# Mutating a nanobody against a DUF1653 protein

The starting design is a 122-residue nanobody (VHH), and its target is a DUF1653 domain-containing protein from Negativicutes, possibly just one domain of it. All structures and binding effects here are computed, not measured, and may be mistaken.

Target sequence: MKPLLHFIESRGFFCIYLLCYNGKKEERAMERALPKAGETWLHFKNKRYEIIACPVIHSETREQYCVYKALYGDGGIYCRPLDMFMSEVDHVKYPDVRQKYRFEKIGK

Starting nanobody: QVQLQESGGGLVQAGGSLRLSCAASGTDFSMLNMGWYRQAPGKEREFVATISSGGSTNYADSVKGRFTISRDNAKNTVYLQMNSLKPEDTAVYYCAVDVDFATRNPGEVDYWGQGTQVTVSS

The two are predicted to dock like this:
């Protein structure tokens, strides 16, 4: 049950919605702390990354990103949109993956 | 499951050209994001080029303007046209698939080919 979005009234349309049904779903997204620099996170393909900076804000578009460094190979540095970084694994594409989220924090 | 077979490698003189091919089987090729990586002796495998299922391409700076990635969905094949080859292009070239996104990160590659040797002599 998802149970898990708003504006306002005199203008009219808005705030009626929100919370109610989406409420639960974005609630879940909101429950996970954002990545912090120095943390180690596990990608669902079993690769470890160190968070370099998050959120990183694109100065023109205002889109938010997470910047992270591979802890394998040549140590490449990558970024992804923050909402993509925090999103769930597509289990239709990866039916055998047990990890719920594309990236999950390792340790405490 | 996806199986990849590269071909077209070989020995070529600097300034020359080669075209690599990679045939894919085992799933709907048109939905796959395809790429090429290379590994020189003693080095890590590095990104060369990628082409998304929608046809968008990206290249490593070291090969821009010299290499062209393309795909033929009717033949389930991705190509790498390599022009103006340099000795530093000498490596084993690997075909790669990412079912999720076209990526420059080798750690996100889902399937690798066996590799084909390209040797550029001066």
């Amino acid at each position: 049950m998802k149970p898990l979005l708003h504006f306002i009234e005199s203008r009219g349309f808005f705030c009626i919605y929100l919370l109610c049904y989406n409420g639960k779903k974005e609630e879940r997204a909101m429950e996970r702390a954002l990545p912090k620099a120095g943390e180690t996170w596990l990608h669902f393909k079993n690769k470890r990354y160190e968070i370099i900076a998050c959120p990183v804000i694109h100065s023109e578009t205002r889109e938010q990103y997470c910047v992270y460094k591979a802890l394998y190979g040549d140590g490449g540095i990558y970024c992804r949109p923050l909402d993509m970084f925090m999103s769930e694994v597509d289990h239709v594409k990866y039916p055998d993956v047990r990890q719920k989220y594309r990236f999950e924090k390792i340790g405490k | 499951q996806v199986q990849l077979q590269e071909s077209g490698g070989g020995l070529v003189q600097a300034g020359g050209s080669l075209r690599l091919s990679c045939a894919a089987s085992g799933t709907d090729f048109s939905m796959l994001n395809m790429g090429w990586y290379r590994q020189a002796p003693g080095k890590e495998r590095e990104f060369v080029a990628t082409i998304s299922s929608g046809g968008s391409t990206n290249y490593a700076d070291s090969v821009k303007g010299r290499f062209t990635i393309s795909r033929d969905n009717a033949k389930n094949t991705v190509y790498l046209q390599m022009n103006s080859l340099k000795p530093e292009d000498t490596a084993v070239y690997y075909c790669a698939v990412d079912v999720d996104f076209a990526t420059r990160n080798p750690g996100e590659v889902d399937y690798w080919g066996q590799g084909t040797q390209v040797t550029v002599s001066s």

Numbering runs sequentially along each chain and follows no antibody scheme. The nanobody sits on the target mainly through its CDR3 loop, whose acidic residues face lysines and arginines set among tyrosines. Its framework residue E44 also rests against target G73 and D74.

Each round mutates CDR3 in the template, the best design so far.

## 1. E108→Q

Nanobody E108 forms a salt bridge with R80, on a target strand, and a backbone hydrogen bond with target K45. Predicted binding by the E108→Q variant falls far behind that of the template. No reliable pose emerges. Glutamine keeps the size of glutamate but lacks its charge, suggesting that the ion pair with R80 matters.

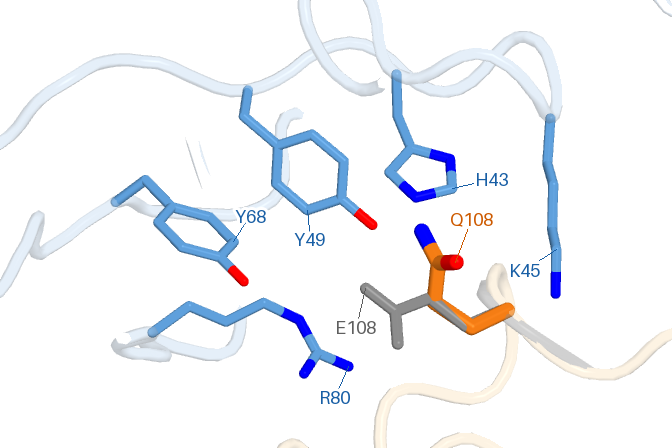
E108→Q overlaid on the template pose near target K45 and R80, with the old side chain gray, the new one orange and target residues blue. Here and below, any dashes link polar atoms that lie close in one sampled model; the text goes by what most predictions agree on, which may be fewer bonds.

## 2. D110→V

Nanobody D110 pairs with K45 and both hydrogen-bonds to and lies against Y94, two target loop residues. D110→V is predicted to impair binding severely. The variant cannot be placed with confidence, plausibly because valine offers neither a charge nor a hydrogen-bonding side chain.

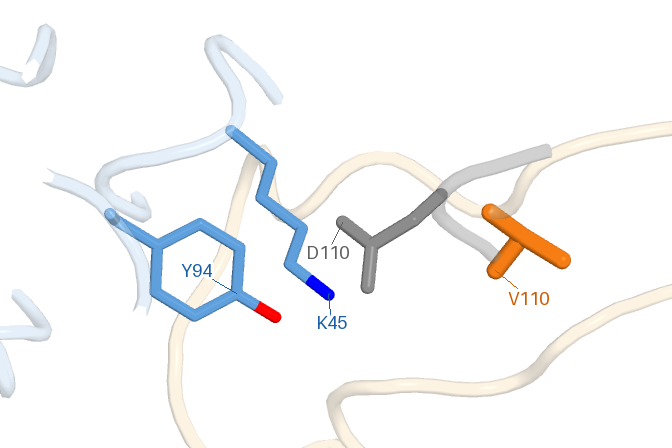
D110→V overlaid on the template pose beside target K45 and Y94.

## 3. D110→W

The same aspartate, the partner of target K45 and Y94, now becomes a large aromatic residue. Against the template, D110→W is predicted to be much worse. Its pose is uncertain. Tryptophan could in principle stack on a tyrosine, but apparently cannot replace the carboxylate.

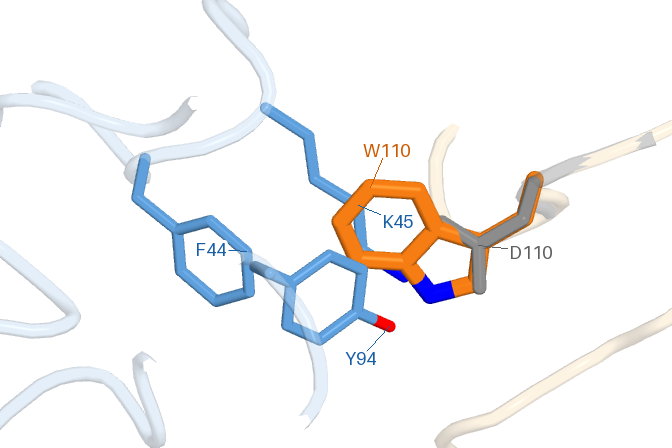
D110→W overlaid on the template pose near target F44, K45 and Y94.

## 4. D98→Q + D110→V

Nanobody D98 and D110 both form salt bridges with target K45, and D110 also engages Y94. Built from the template, this variant is expected to be by far the weaker binder. It has no dependable pose. Both acidic partners of K45 are gone, but D110→V is predicted to be damaging alone, so the glutamine's effect is unknown.

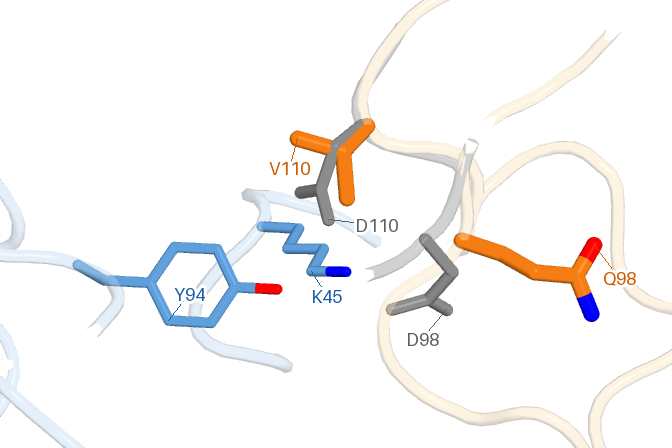
D98→Q + D110→V overlaid on the template pose beside target K45 and Y94.

## 5. D98→R

This mutation reverses the charge of D98, whose partner is target K45. The predicted effect on binding is strongly unfavorable. No clear binding mode remains, probably because the salt bridge is lost and a positive charge now faces the lysine.

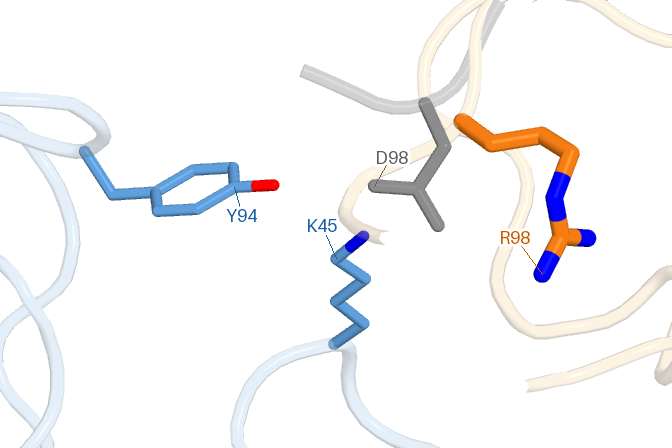
D98→R overlaid on the template pose near target K45 and Y94.

## 6. G107→P

Nanobody G107 only grazes target K45, K47 and Y72. Under G107→P, modelled binding is much worse. The complex is left unresolved. Such light contacts do not explain the loss, but the loop may need glycine's small size or backbone freedom.

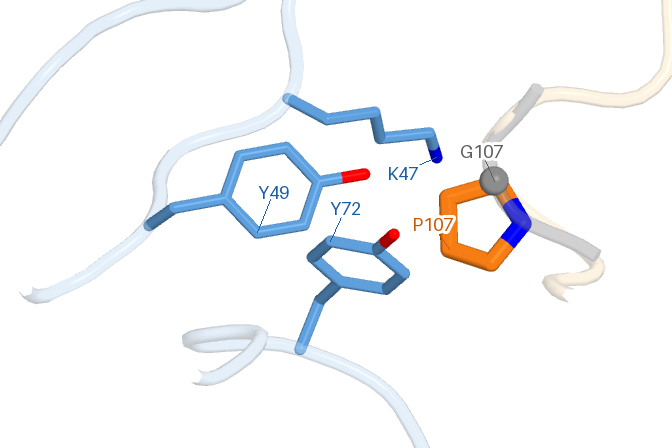
G107→P overlaid on the template pose near target K47, Y49 and Y72.

## 7. F101→Y + E108→D

Nanobody F101 lies against target R80, R102 and the helical residue M84, while E108 engages R80 and K45. Predicted binding by this variant trails that of the template by a wide margin. Although both mutations are conservative, no credible pose results. The added hydroxyl may fit poorly, or the shorter acid may fall short of R80; the two cannot be separated.

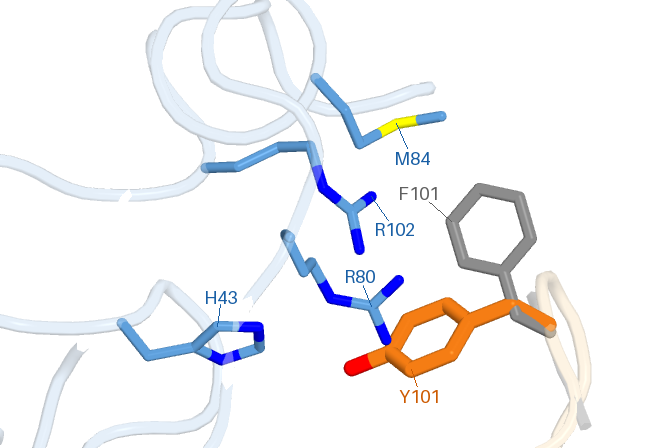
F101→Y overlaid on the template pose near target R80, M84 and R102.

## 8. V99→L + D100→E

Nanobody V99 rests on target Y94. D100 also rests on Y94, makes a backbone hydrogen bond with it, and forms salt bridges with target K93 and R102. V99→L + D100→E is predicted to improve binding, and the variant becomes the template.

Both new residues still lie against Y94, and L99 gains a backbone hydrogen bond to K93. E100 keeps the R102 salt bridge but gives up the one to K93 and the hydrogen bond to Y94. The longer side chains may seat this stretch better against the target loop, though neither can be credited alone.

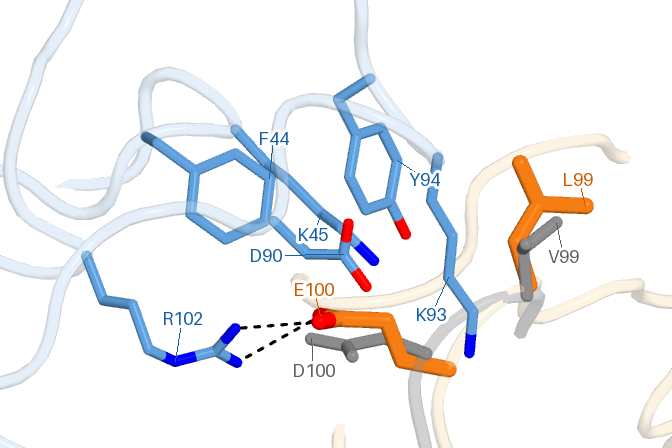
V99→L + D100→E with target K93, Y94 and R102.

## 9. E100→Y + D110→N

Nanobody E100 pairs with target R102 and D110 with K45, and both touch Y94. Relative to the template, the variant is predicted to bind far less well. Its placement is unreliable. Asparagine resembles aspartate in shape, but two negative charges disappear together, and either loss could be responsible.

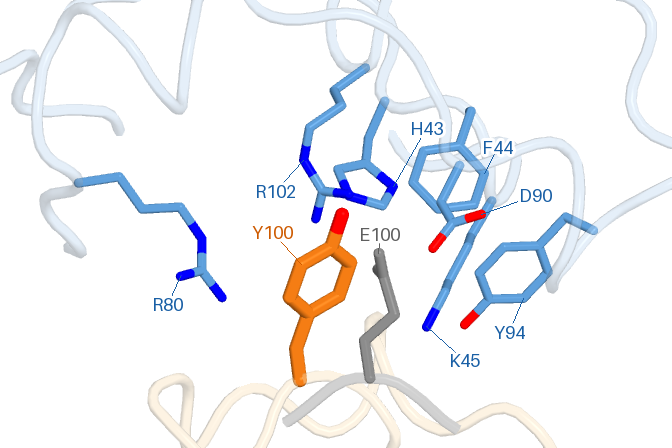
E100→Y overlaid on the template pose near target K45, Y94 and R102.

## 10. D98→N + E100→M

Here the residues replaced are D98, paired with target K45, and E100, which meets R102 and Y94. This derivative of the template is expected to be much the weaker binder. No trustworthy pose is found. Again two acids become neutral, which likely suits this basic surface poorly.

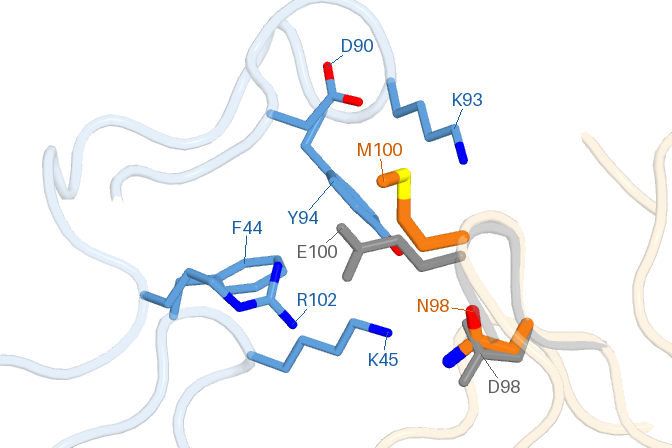
D98→N + E100→M overlaid on the template pose near target K45, Y94 and R102.

## 11. N105→I + E108→S

Nanobody N105 hydrogen-bonds to target Y49 and Y72 and leans on Y78, while E108 holds R80 and K45. The pair of mutations is computed to be highly unfavorable for binding. The pose becomes uncertain. Isoleucine's side chain cannot hydrogen-bond and serine cannot form a salt bridge, so both may contribute.

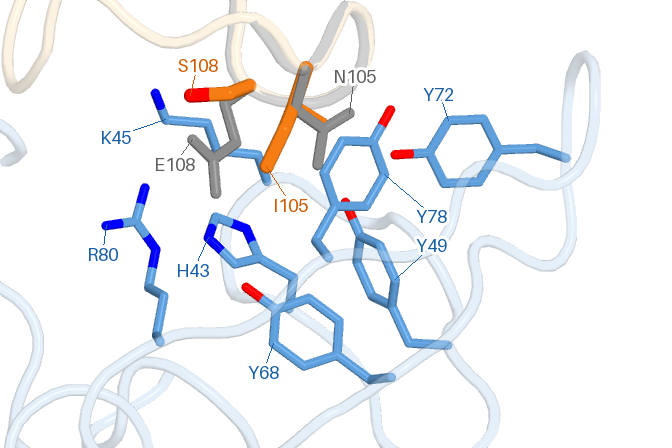
N105→I + E108→S overlaid on the template pose near target Y49, Y72, Y78 and R80.

## 12. G107→D

In the present template, G107 brushes target K45, K47, Y49 and Y72. With G107→D, predicted binding is far worse. The aspartate does gain a salt bridge with K47 and contact with Y72, but nanobody E44 loses its hold on target G73 and D74. A side chain here may reshape the loop or shift the nanobody, costing more than the new ion pair provides.

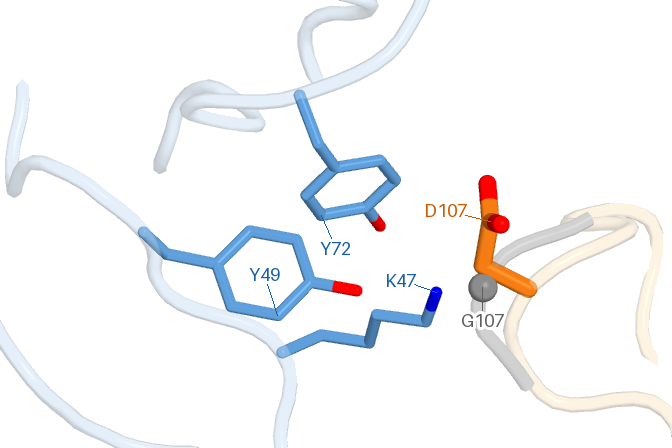
G107→D with target K47, Y49 and Y72.

## 13. N105→G

This mutation removes the side chain of N105, which sits among target Y49, Y72 and Y78. Modelled binding by the variant lags far behind that of the template. No convincing pose survives. As with isoleucine, the amide is missing, which suggests that its hydrogen bonds help anchor the loop.

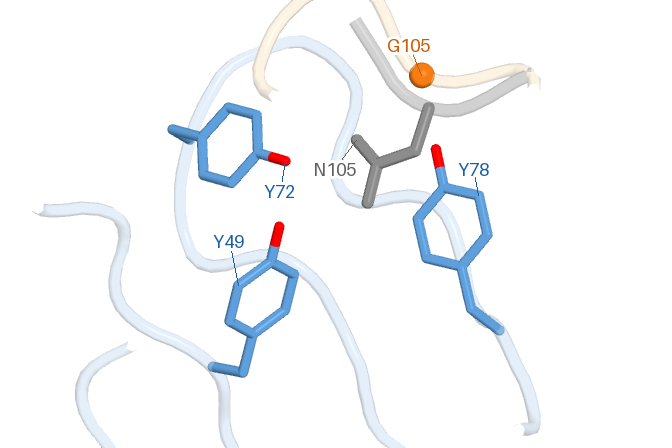
N105→G with target Y49, Y72 and Y78.

## 14. D110→W

The mutation of round 3 returns in the template carrying L99 and E100, where D110 still engages target K45 and Y94. It is expected to weaken binding greatly. The pose is again unresolved, so the nearby changes do not appear to relieve the need for this acid.

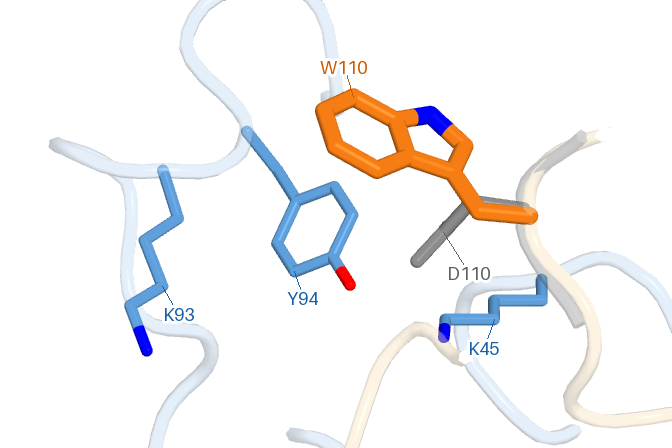
D110→W overlaid on the template pose near target K45, K93 and Y94.

## 15. F101→I + E108→G

Nanobody F101 lies on target R80 and M84, and E108 pairs with that same arginine and bonds to K45. Compared with the template, the prediction for binding is much worse. The variant has no well-defined pose. R80 loses both an aromatic neighbor and an acidic partner, though the charge loss might suffice, judging by round 1.

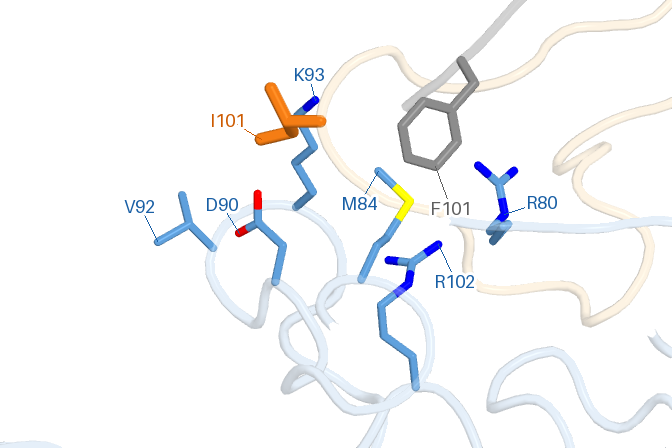
F101→I overlaid on the template pose near target R80, M84 and R102.

## 16. R104→Q

Nanobody R104 makes only glancing contact with target Y78. The R104→Q variant is predicted to be a stronger binder than the template, and replaces it. Q104 touches Y78 just as lightly, so direct contacts do not explain the gain. Removing a positive charge may help the loop approach a site rich in lysine and arginine.

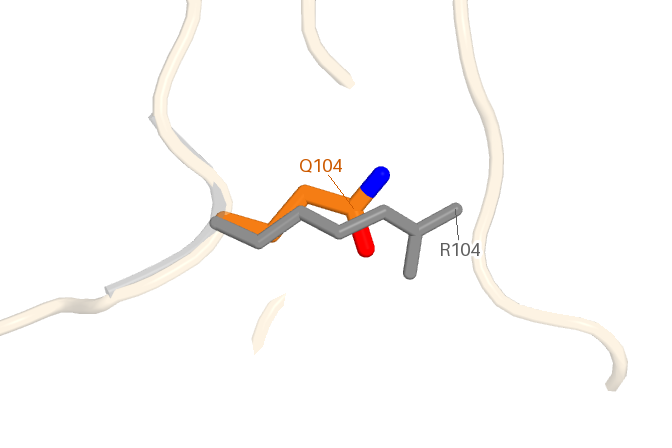
R104→Q, with no target residue close enough to be drawn.

## 17. F101→Y + G107→N

Nanobody F101 meets target R80, M84 and R102, while G107 skims K45, K47, Y49 and Y72. The expected effect on binding is very unfavorable. No confident placement results. This agrees with the other replacements of G107, but the tyrosine, never tested alone, may share responsibility.

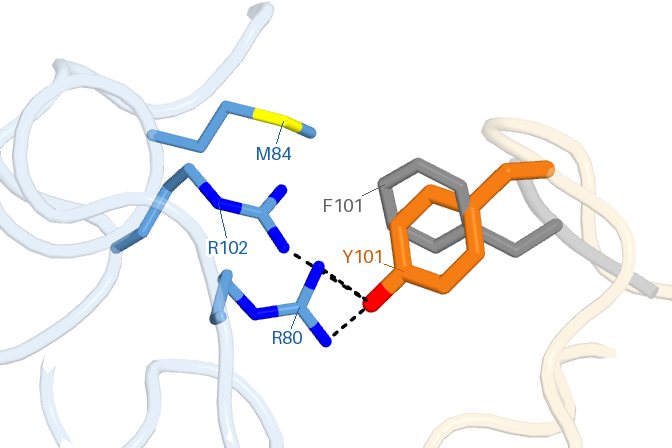
F101→Y with target R80, M84 and R102.

## What the target wants from a binder

The best design carries V99→L + D100→E + R104→Q. Its interface is modelled with confidence, and it is predicted to bind far better than the starting design.

Final nanobody: QVQLQESGGGLVQAGGSLRLSCAASGTDFSMLNMGWYRQAPGKEREFVATISSGGSTNYADSVKGRFTISRDNAKNTVYLQMNSLKPEDTAVYYCAVDLEFATQNPGEVDYWGQGTQVTVSS

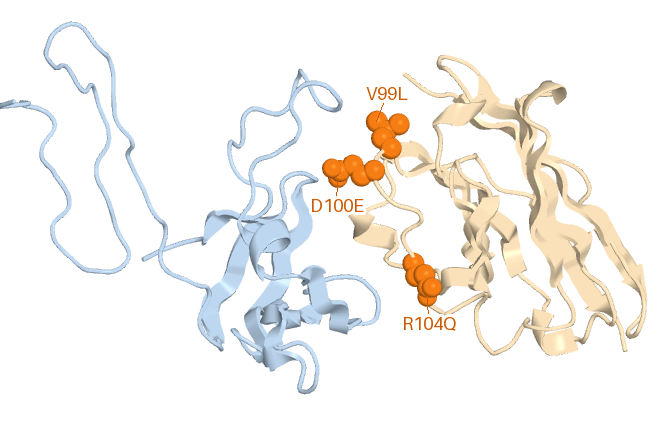
The whole final complex, with the target pale blue, the nanobody pale orange and the side chains that differ from the start as orange spheres.

The predictions favor an acidic CDR3 matched to the target's basic residues: D98 and D110 for K45, E108 for R80, and E100 for R102. The single-mutation evidence is clearest at nanobody positions 98, 108 and 110. They also favor the amide of N105 among target Y49, Y72 and Y78, and glycine at position 107.

Leucine at 99 together with glutamate at 100 suits the target loop around K93 and Y94, and neutral glutamine is preferred to arginine at 104. F101 is best retained against target R80, M84 and R102, although it is only ever changed alongside another residue.

The changes to avoid, according to these predictions, are neutralizing or reversing the interface acids, removing the N105 amide, and adding a side chain at 107, even one that makes a new salt bridge.